The target is a DUF1330 domain-containing protein from Pseudovibrio, and the sequence used here may cover just one domain of it. The binder is a nanobody (VHH) that sits on a mostly helical site, where aromatic side chains lie among charged and polar ones.

Target sequence: MPKAYWVARVNIKDPDIYRFYMEAAPSVLRKHTGRILARGDKAEQLEGQEYHRHVIVEFDSMEDALNCYHSPEYQTAREFRNGIADVETVIVEGVD

Starting nanobody: EVQLVESGGGQVETGGSLRLSCQASGSIASIKLVAWFRQRPGKEREFVATIEWEDDETTYGSSVKGRFTISRDNAKSTVYLQMNSLKPEDTAVYYCYAWKSDDESWGQGTQVTVSS

Predicted starting complex, target first:
Amino acid sequence: MPKAYWVARVNIKDPDIYRFYMEAAPSVLRKHTGRILARGDKAEQLEGQEYHRHVIVEFDSMEDALNCYHSPEYQTAREFRNGIADVETVIVEGVD
Amino acid sequence: EVQLVESGGGQVETGGSLRLSCQASGSIASIKLVAWFRQRPGKEREFVATIEWEDDETTYGSSVKGRFTISRDNAKSTVYLQMNSLKPEDTAVYYCYAWKSDDESWGQGTQVTVSS
Repeated sequence: MPKAYWVARVNIKDPDIYRFYMEAAPSVLRKHTGRILARGDKAEQLEGQEYHRHVIVEFDSMEDALNCYHSPEYQTAREFRNGIADVETVIVEGVD
Repeated sequence: EVQLVESGGGQVETGGSLRLSCQASGSIASIKLVAWFRQRPGKEREFVATIEWEDDETTYGSSVKGRFTISRDNAKSTVYLQMNSLKPEDTAVYYCYAWKSDDESWGQGTQVTVSS
């Protein structure tokens, strides 16, 4: 099965609250086969709309990535960031 | 394992006050923080306030800062949410939440209704 890639771009409006999401989310990703490949604020903006934080997570499959996103545990972690961050997240199937 | 029971919800007029209570029981020594969340009609559940268990440090959502106060009574193992200057937009089911290391507990929720 092809891998899947969760790609997120984030602008944090309230870092004090966003911290709770950052503390909760990594273990949930790992429980669903997620492996963080890139994460953080060190990025070079080359073109387009600027985002200050980027995250790339590899999953064993599209199904695993979707199950992670829709899991109760991930949705609870996500609730800490509702309304206090601009988040664009896509899950894309990898190439073989 | 931690059990949480909310109480203190009800109906109140705009500008009024309510105090919510969250009674914790079970393995409460392992709690790292307690939070209040709320779900407004037709909206996703959203963060309201936290109190960190070790040092009682508090954090508030921007829509409630200055109006709501989270506090704790260690002797009763109870967390409170004092809600002042209530607005119709504060109408929601309020949930108590406790986080331990890599586990969590939710209460059943208590309804708060703020009338015009």

All structures and binding outcomes described here are computed predictions, and none comes from an experiment.

In the starting model, binder L33 (CDR1), T50 and T59 (both CDR2) gather around target F20, while binder E52 (CDR2) forms a salt bridge with target R19. In the binder's CDR3, Y97 lies against target T76 and F80, W99 against target E23, and E104 hydrogen-bonds to target T76. The nanobody framework also contributes: its F37, F47 and W106 together cover target I17, T76, E79 and F80, and its E44 and R45 pair with target R78 and E79, respectively. Every change is made in the binder, and each variant is compared with the baseline, the best design up to that point.

Variant T59I/Y97F ranks worse than the starting design. Both changes remove a hydroxyl group, one beside target F20 and the other beside target T76 and F80. The variant cannot be placed reliably on the target, so its contacts are unknown and neither change can be singled out.

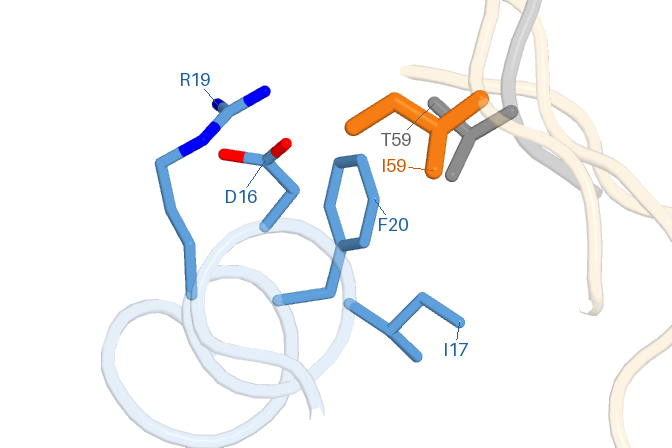
T59I is shown near target D16, I17, R19 and F20, with the old side chain in gray, the new one in orange and target residues in blue. Dashes in these pictures mark polar contacts in a single prediction; the text counts only contacts that most of the models share.

With T50I/E52S, predicted binding is weaker. Isoleucine adds nonpolar bulk where threonine met target F20, and serine lacks the charge that paired binder E52 with target R19. Losing that salt bridge is a plausible cost, though the modelled complex is too uncertain to confirm it.

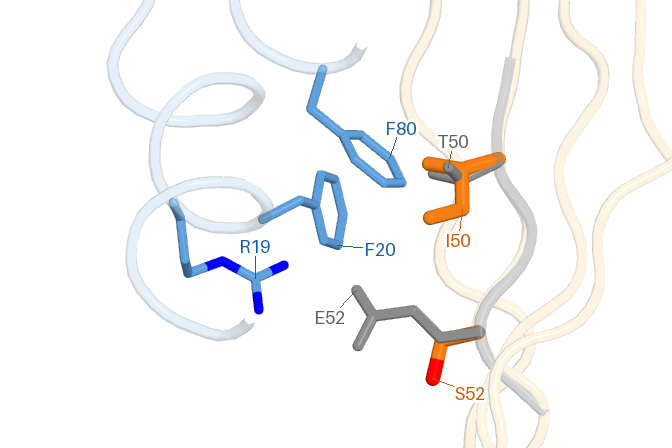
T50I/E52S is overlaid on the baseline pose beside target R19, F20 and F80.

T50K/Y97F is predicted to bind more weakly. It puts a long, charged lysine at a position facing the ring of target F20 and removes the tyrosine hydroxyl near target T76 and F80. Burying an unpaired charge is generally costly, but without a dependable structure this explanation remains a guess.

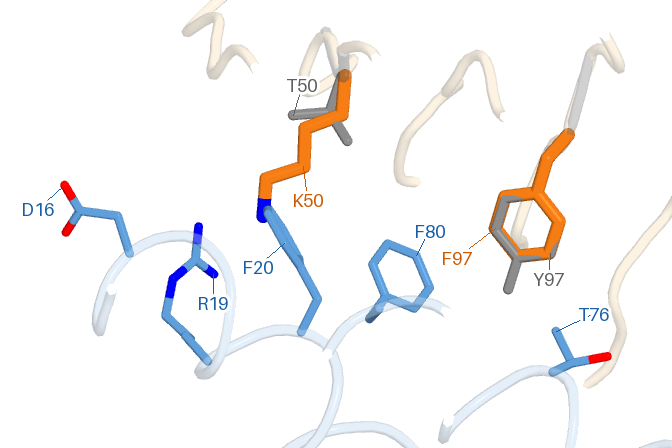
T50K/Y97F is overlaid on the baseline pose with target D16, R19, F20, T76 and F80.

Variant T59I/Y97R ranks worse. Position 59, next to target F20, becomes nonpolar, while the ring that rested on target T76 and F80 gives way to a flexible cation. Arginine may suit that largely nonpolar spot poorly, although no clear binding geometry emerges.

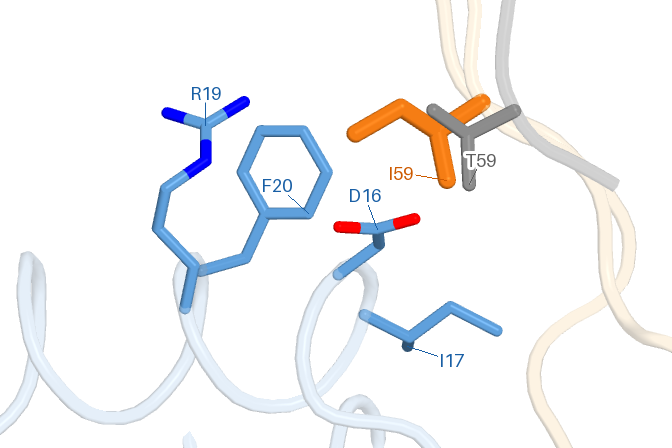
T59I is shown with target D16, I17, R19 and F20.

For L33K/Y97F, predicted binding is weaker. Lysine replaces a leucine that made hydrophobic contact with target F20, and phenylalanine replaces the tyrosine at target T76 and F80. The new contacts cannot be assigned with confidence. Because Y97F always comes with another change, its own effect is unresolved.

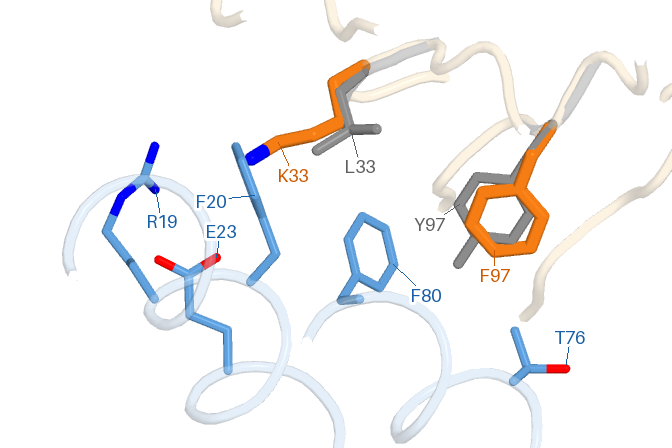
L33K/Y97F is superimposed on the baseline pose near target R19, F20, E23, T76 and F80.

E52I/W99Y ranks worse, leaving the starting design as the baseline. Isoleucine cannot form the salt bridge to target R19, and tyrosine offers a smaller ring where tryptophan met target E23. The missing charge may again matter, but the placement of this variant is also uncertain.

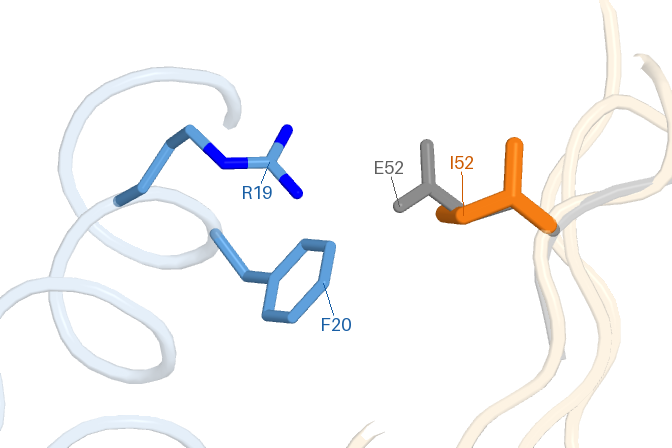
E52I is superimposed on the baseline pose next to target R19 and F20.

W99R is predicted to bind far more tightly and becomes the baseline. The tryptophan in CDR3 leaned on target E23, whereas the arginine hydrogen-bonds to the backbone of target F20 and lies against target F80. As the only change, it accounts for the gain. Its advantage probably comes from a long, flexible side chain with a hydrogen-donating tip, which can engage both of these target residues at once.

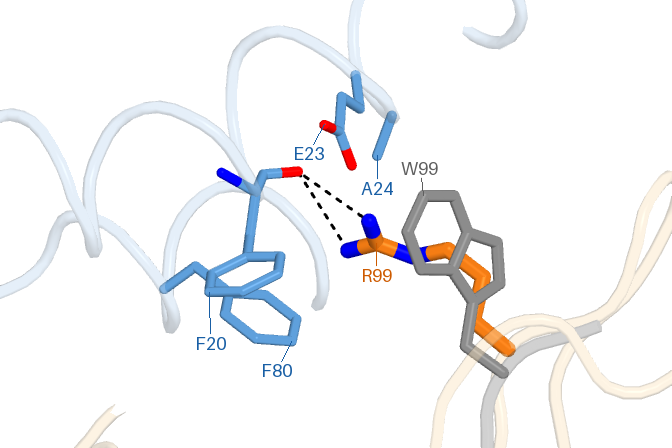
W99R is shown among target F20, E23, A24 and F80.

T59H/D102A ranks worse than this new baseline. Histidine touches target D16 and F20, just as the baseline threonine does. In CDR3, D102 only grazed target K31, and alanine makes no lasting contact. These small differences do not explain the result.

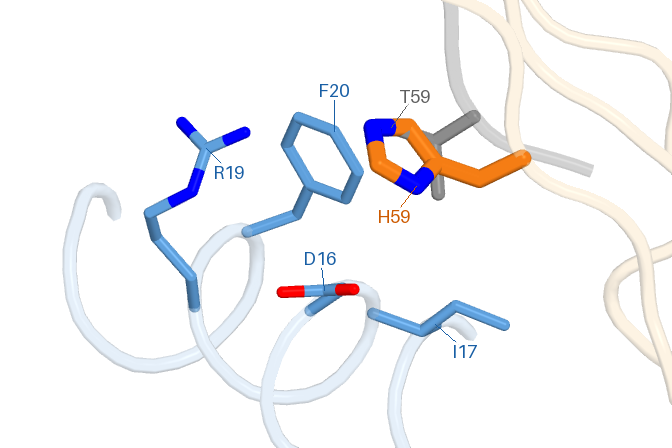
T59H is drawn beside target D16, I17, R19 and F20.

With T50V/E104D, predicted binding is stronger, and both changes are carried forward. Valine keeps the contact with target F20 and has nearly the shape of threonine, with a methyl in place of the hydroxyl, which may better suit an aromatic neighbor. The shorter aspartate at 104 loses the hydrogen bond to target T76 and only brushes that residue, while binder W106 gains contact with target E79. The contributions of the two changes cannot be separated.

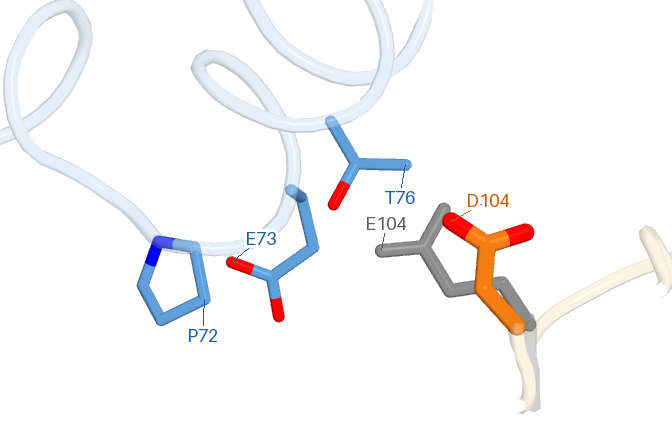
E104D is shown with target P72, E73 and T76.

L33V/E52D is predicted to bind far more weakly. Both side chains become shorter, though valine still reaches target F20. Aspartate keeps the salt bridge to target R19, but loses the contact that glutamate makes with target F20 in the baseline and sits close to the like charge of target E23. Binder R45 also loses its backbone hydrogen bond to target N82. Repulsion and a looser fit may together explain the large drop.

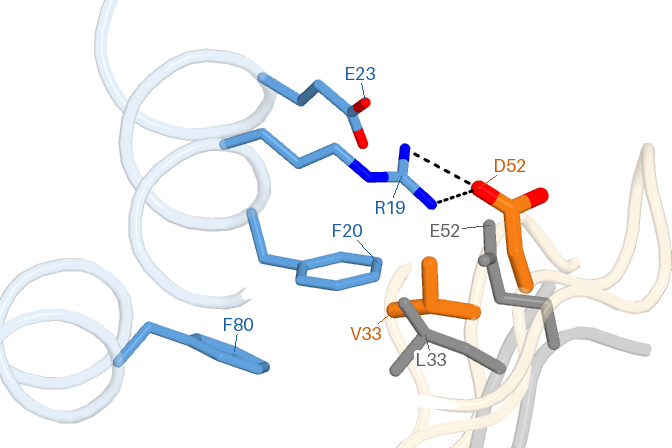
L33V/E52D is shown with target R19, F20, E23 and F80.

Variant E52D/Y97Q ranks worse. Here the aspartate holds no stable contact, giving up both target R19 and F20, and glutamine only skims target T76 and F80, where tyrosine was well seated. Binder A35 (CDR1) gains contact with target F80, apparently too little to offset these losses.

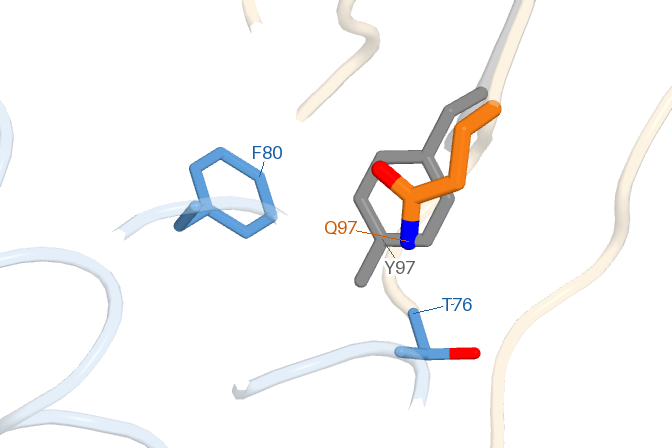
Y97Q is drawn next to target T76 and F80.

Y97L/K100E ranks better, and both changes join the baseline. Leucine keeps the contact with target F80 but leaves target T76. Alongside it, binder A35 meets target F80 and binder W106 gains a hydrogen bond to target T76, suggesting that a smaller nonpolar residue lets its neighbors settle closer. Position 100 in CDR3 has no persistent target contact before or after, but its charge reversal could act indirectly, so the gain belongs to the pair.

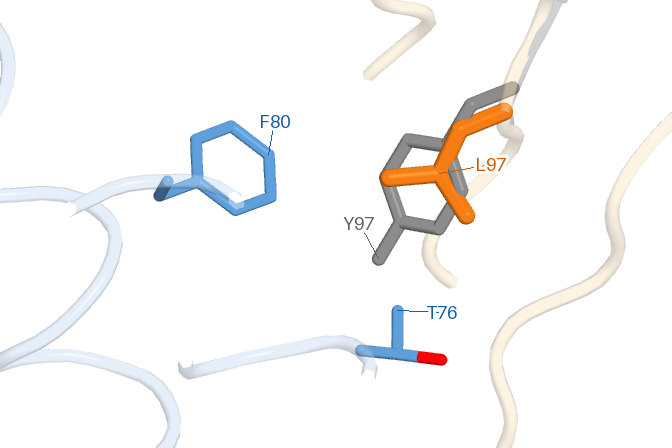
Y97L is drawn next to target T76 and F80.

L97H leaves predicted binding about the same, and the baseline keeps leucine. Histidine also rests on target F80, although binder R99 loses its contact with that ring. Position 97 thus appears to tolerate a compact, more polar ring.

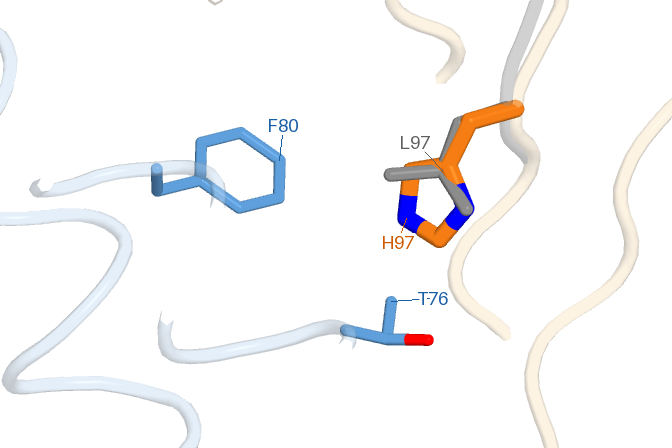
L97H is shown beside target T76 and F80.

T59R/D104P ranks about level with the baseline and is not retained. At 59, arginine trades the threonine's contact with target D16 for contacts with target I17 and F20, but approaches the positive charge of target R19. Proline touches target T76, as the aspartate now does, and adds target E73. Binder R99 exchanges target F80 for A24, and binder D102 reaches target A24 and S27. The extra packing may be cancelled by repulsion and the lost contacts.

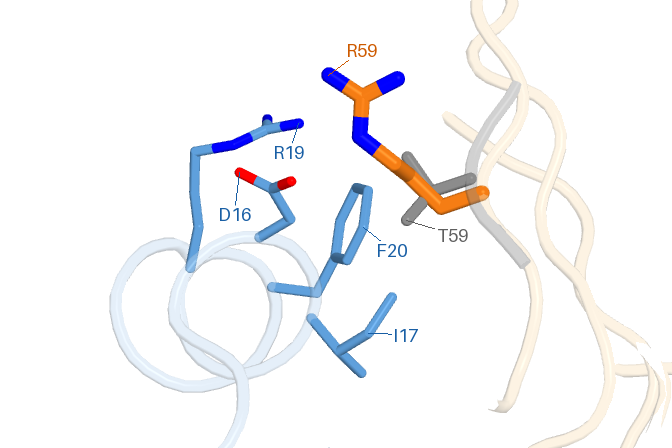
T59R is shown among target D16, I17, R19 and F20.

For V50P/L97I, predicted binding is far weaker. Proline still meets target F20, isoleucine still meets target F80, and binder L33 gains contact with target F80, so the contacts do not account for the loss. Proline lacks a backbone NH and may disturb the strand that carries position 50, though the different branching of isoleucine could also contribute.

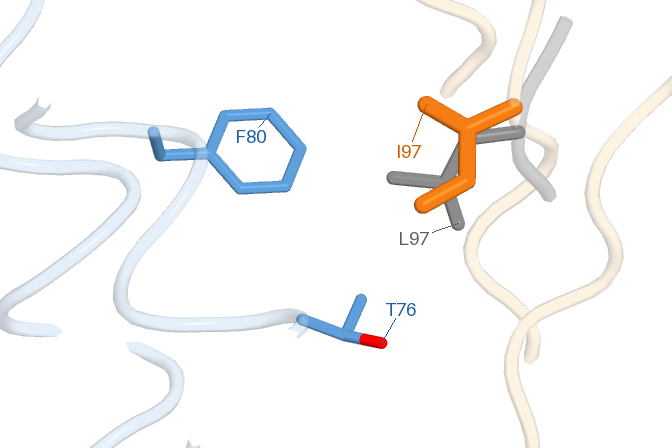
L97I is drawn with target T76 and F80.

V50L/R99F is predicted to bind more weakly. Leucine preserves the contact with target F20. Phenylalanine lies against target A24, without the arginine's hydrogen bond to the target F20 backbone or its contact with target F80. Elsewhere, binder D104 gains a hydrogen bond to target T76, while binder D103 comes near the like-charged target E73. Losing the arginine is the likeliest cause, given the effect of W99R alone, but V50L may share in it.

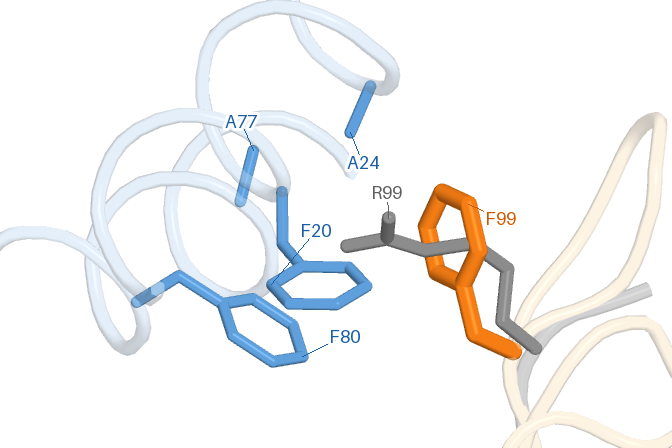
R99F is shown among target F20, A24, A77 and F80.

The best design overall carries T50V/Y97L/W99R/K100E/E104D. It ranks far better than the starting nanobody, and its interface is modelled with confidence.

Final nanobody: EVQLVESGGGQVETGGSLRLSCQASGSIASIKLVAWFRQRPGKEREFVAVIEWEDDETTYGSSVKGRFTISRDNAKSTVYLQMNSLKPEDTAVYYCLARESDDDSWGQGTQVTVSS

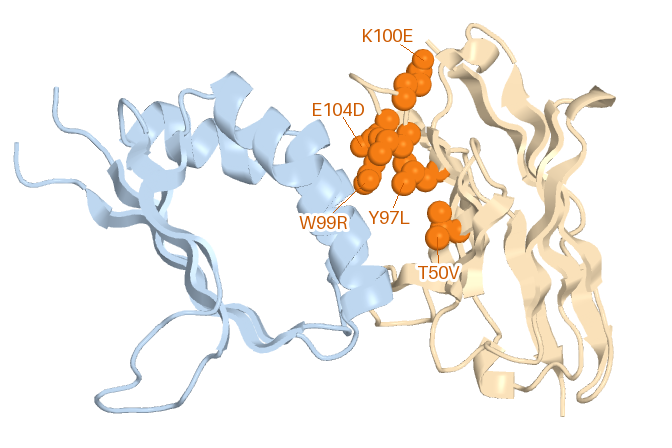
The whole final complex is shown with the target in pale blue, the binder in pale orange and the side chains that differ from the start as orange spheres.

The predictions favor a binder that surrounds target F20 and F80 with mostly nonpolar side chains and matches the charges around them. The clearest preference is for arginine at binder position 99, which links the backbone of target F20 to the ring of target F80. Binder L33 and V50 cover target F20, while binder A35 and L97 cover target F80, with histidine about as good at 97. The support for V50 and L97, like that for E100 and D104, comes from paired changes. Glutamate appears to suit binder position 52, where it reaches both target R19 and F20, and every variant that replaces it ranks worse, though always with a second change.

The framework carries much of the remaining interface and is left unchanged throughout. Its aromatic F37, F47 and W106 lie over target I17, T76, E79 and F80, and its E44 and R45 form salt bridges with target R78 and E79 and hydrogen bonds with target N82. On the evidence of paired changes, the predictions argue against lysine at binder positions 33 or 50, proline at 50, a shorter or uncharged residue at 52, and arginine or glutamine at 97. They also disfavor an aromatic ring in place of binder R99, and no variant that replaces binder T59 improves on its baseline, even when it adds contacts.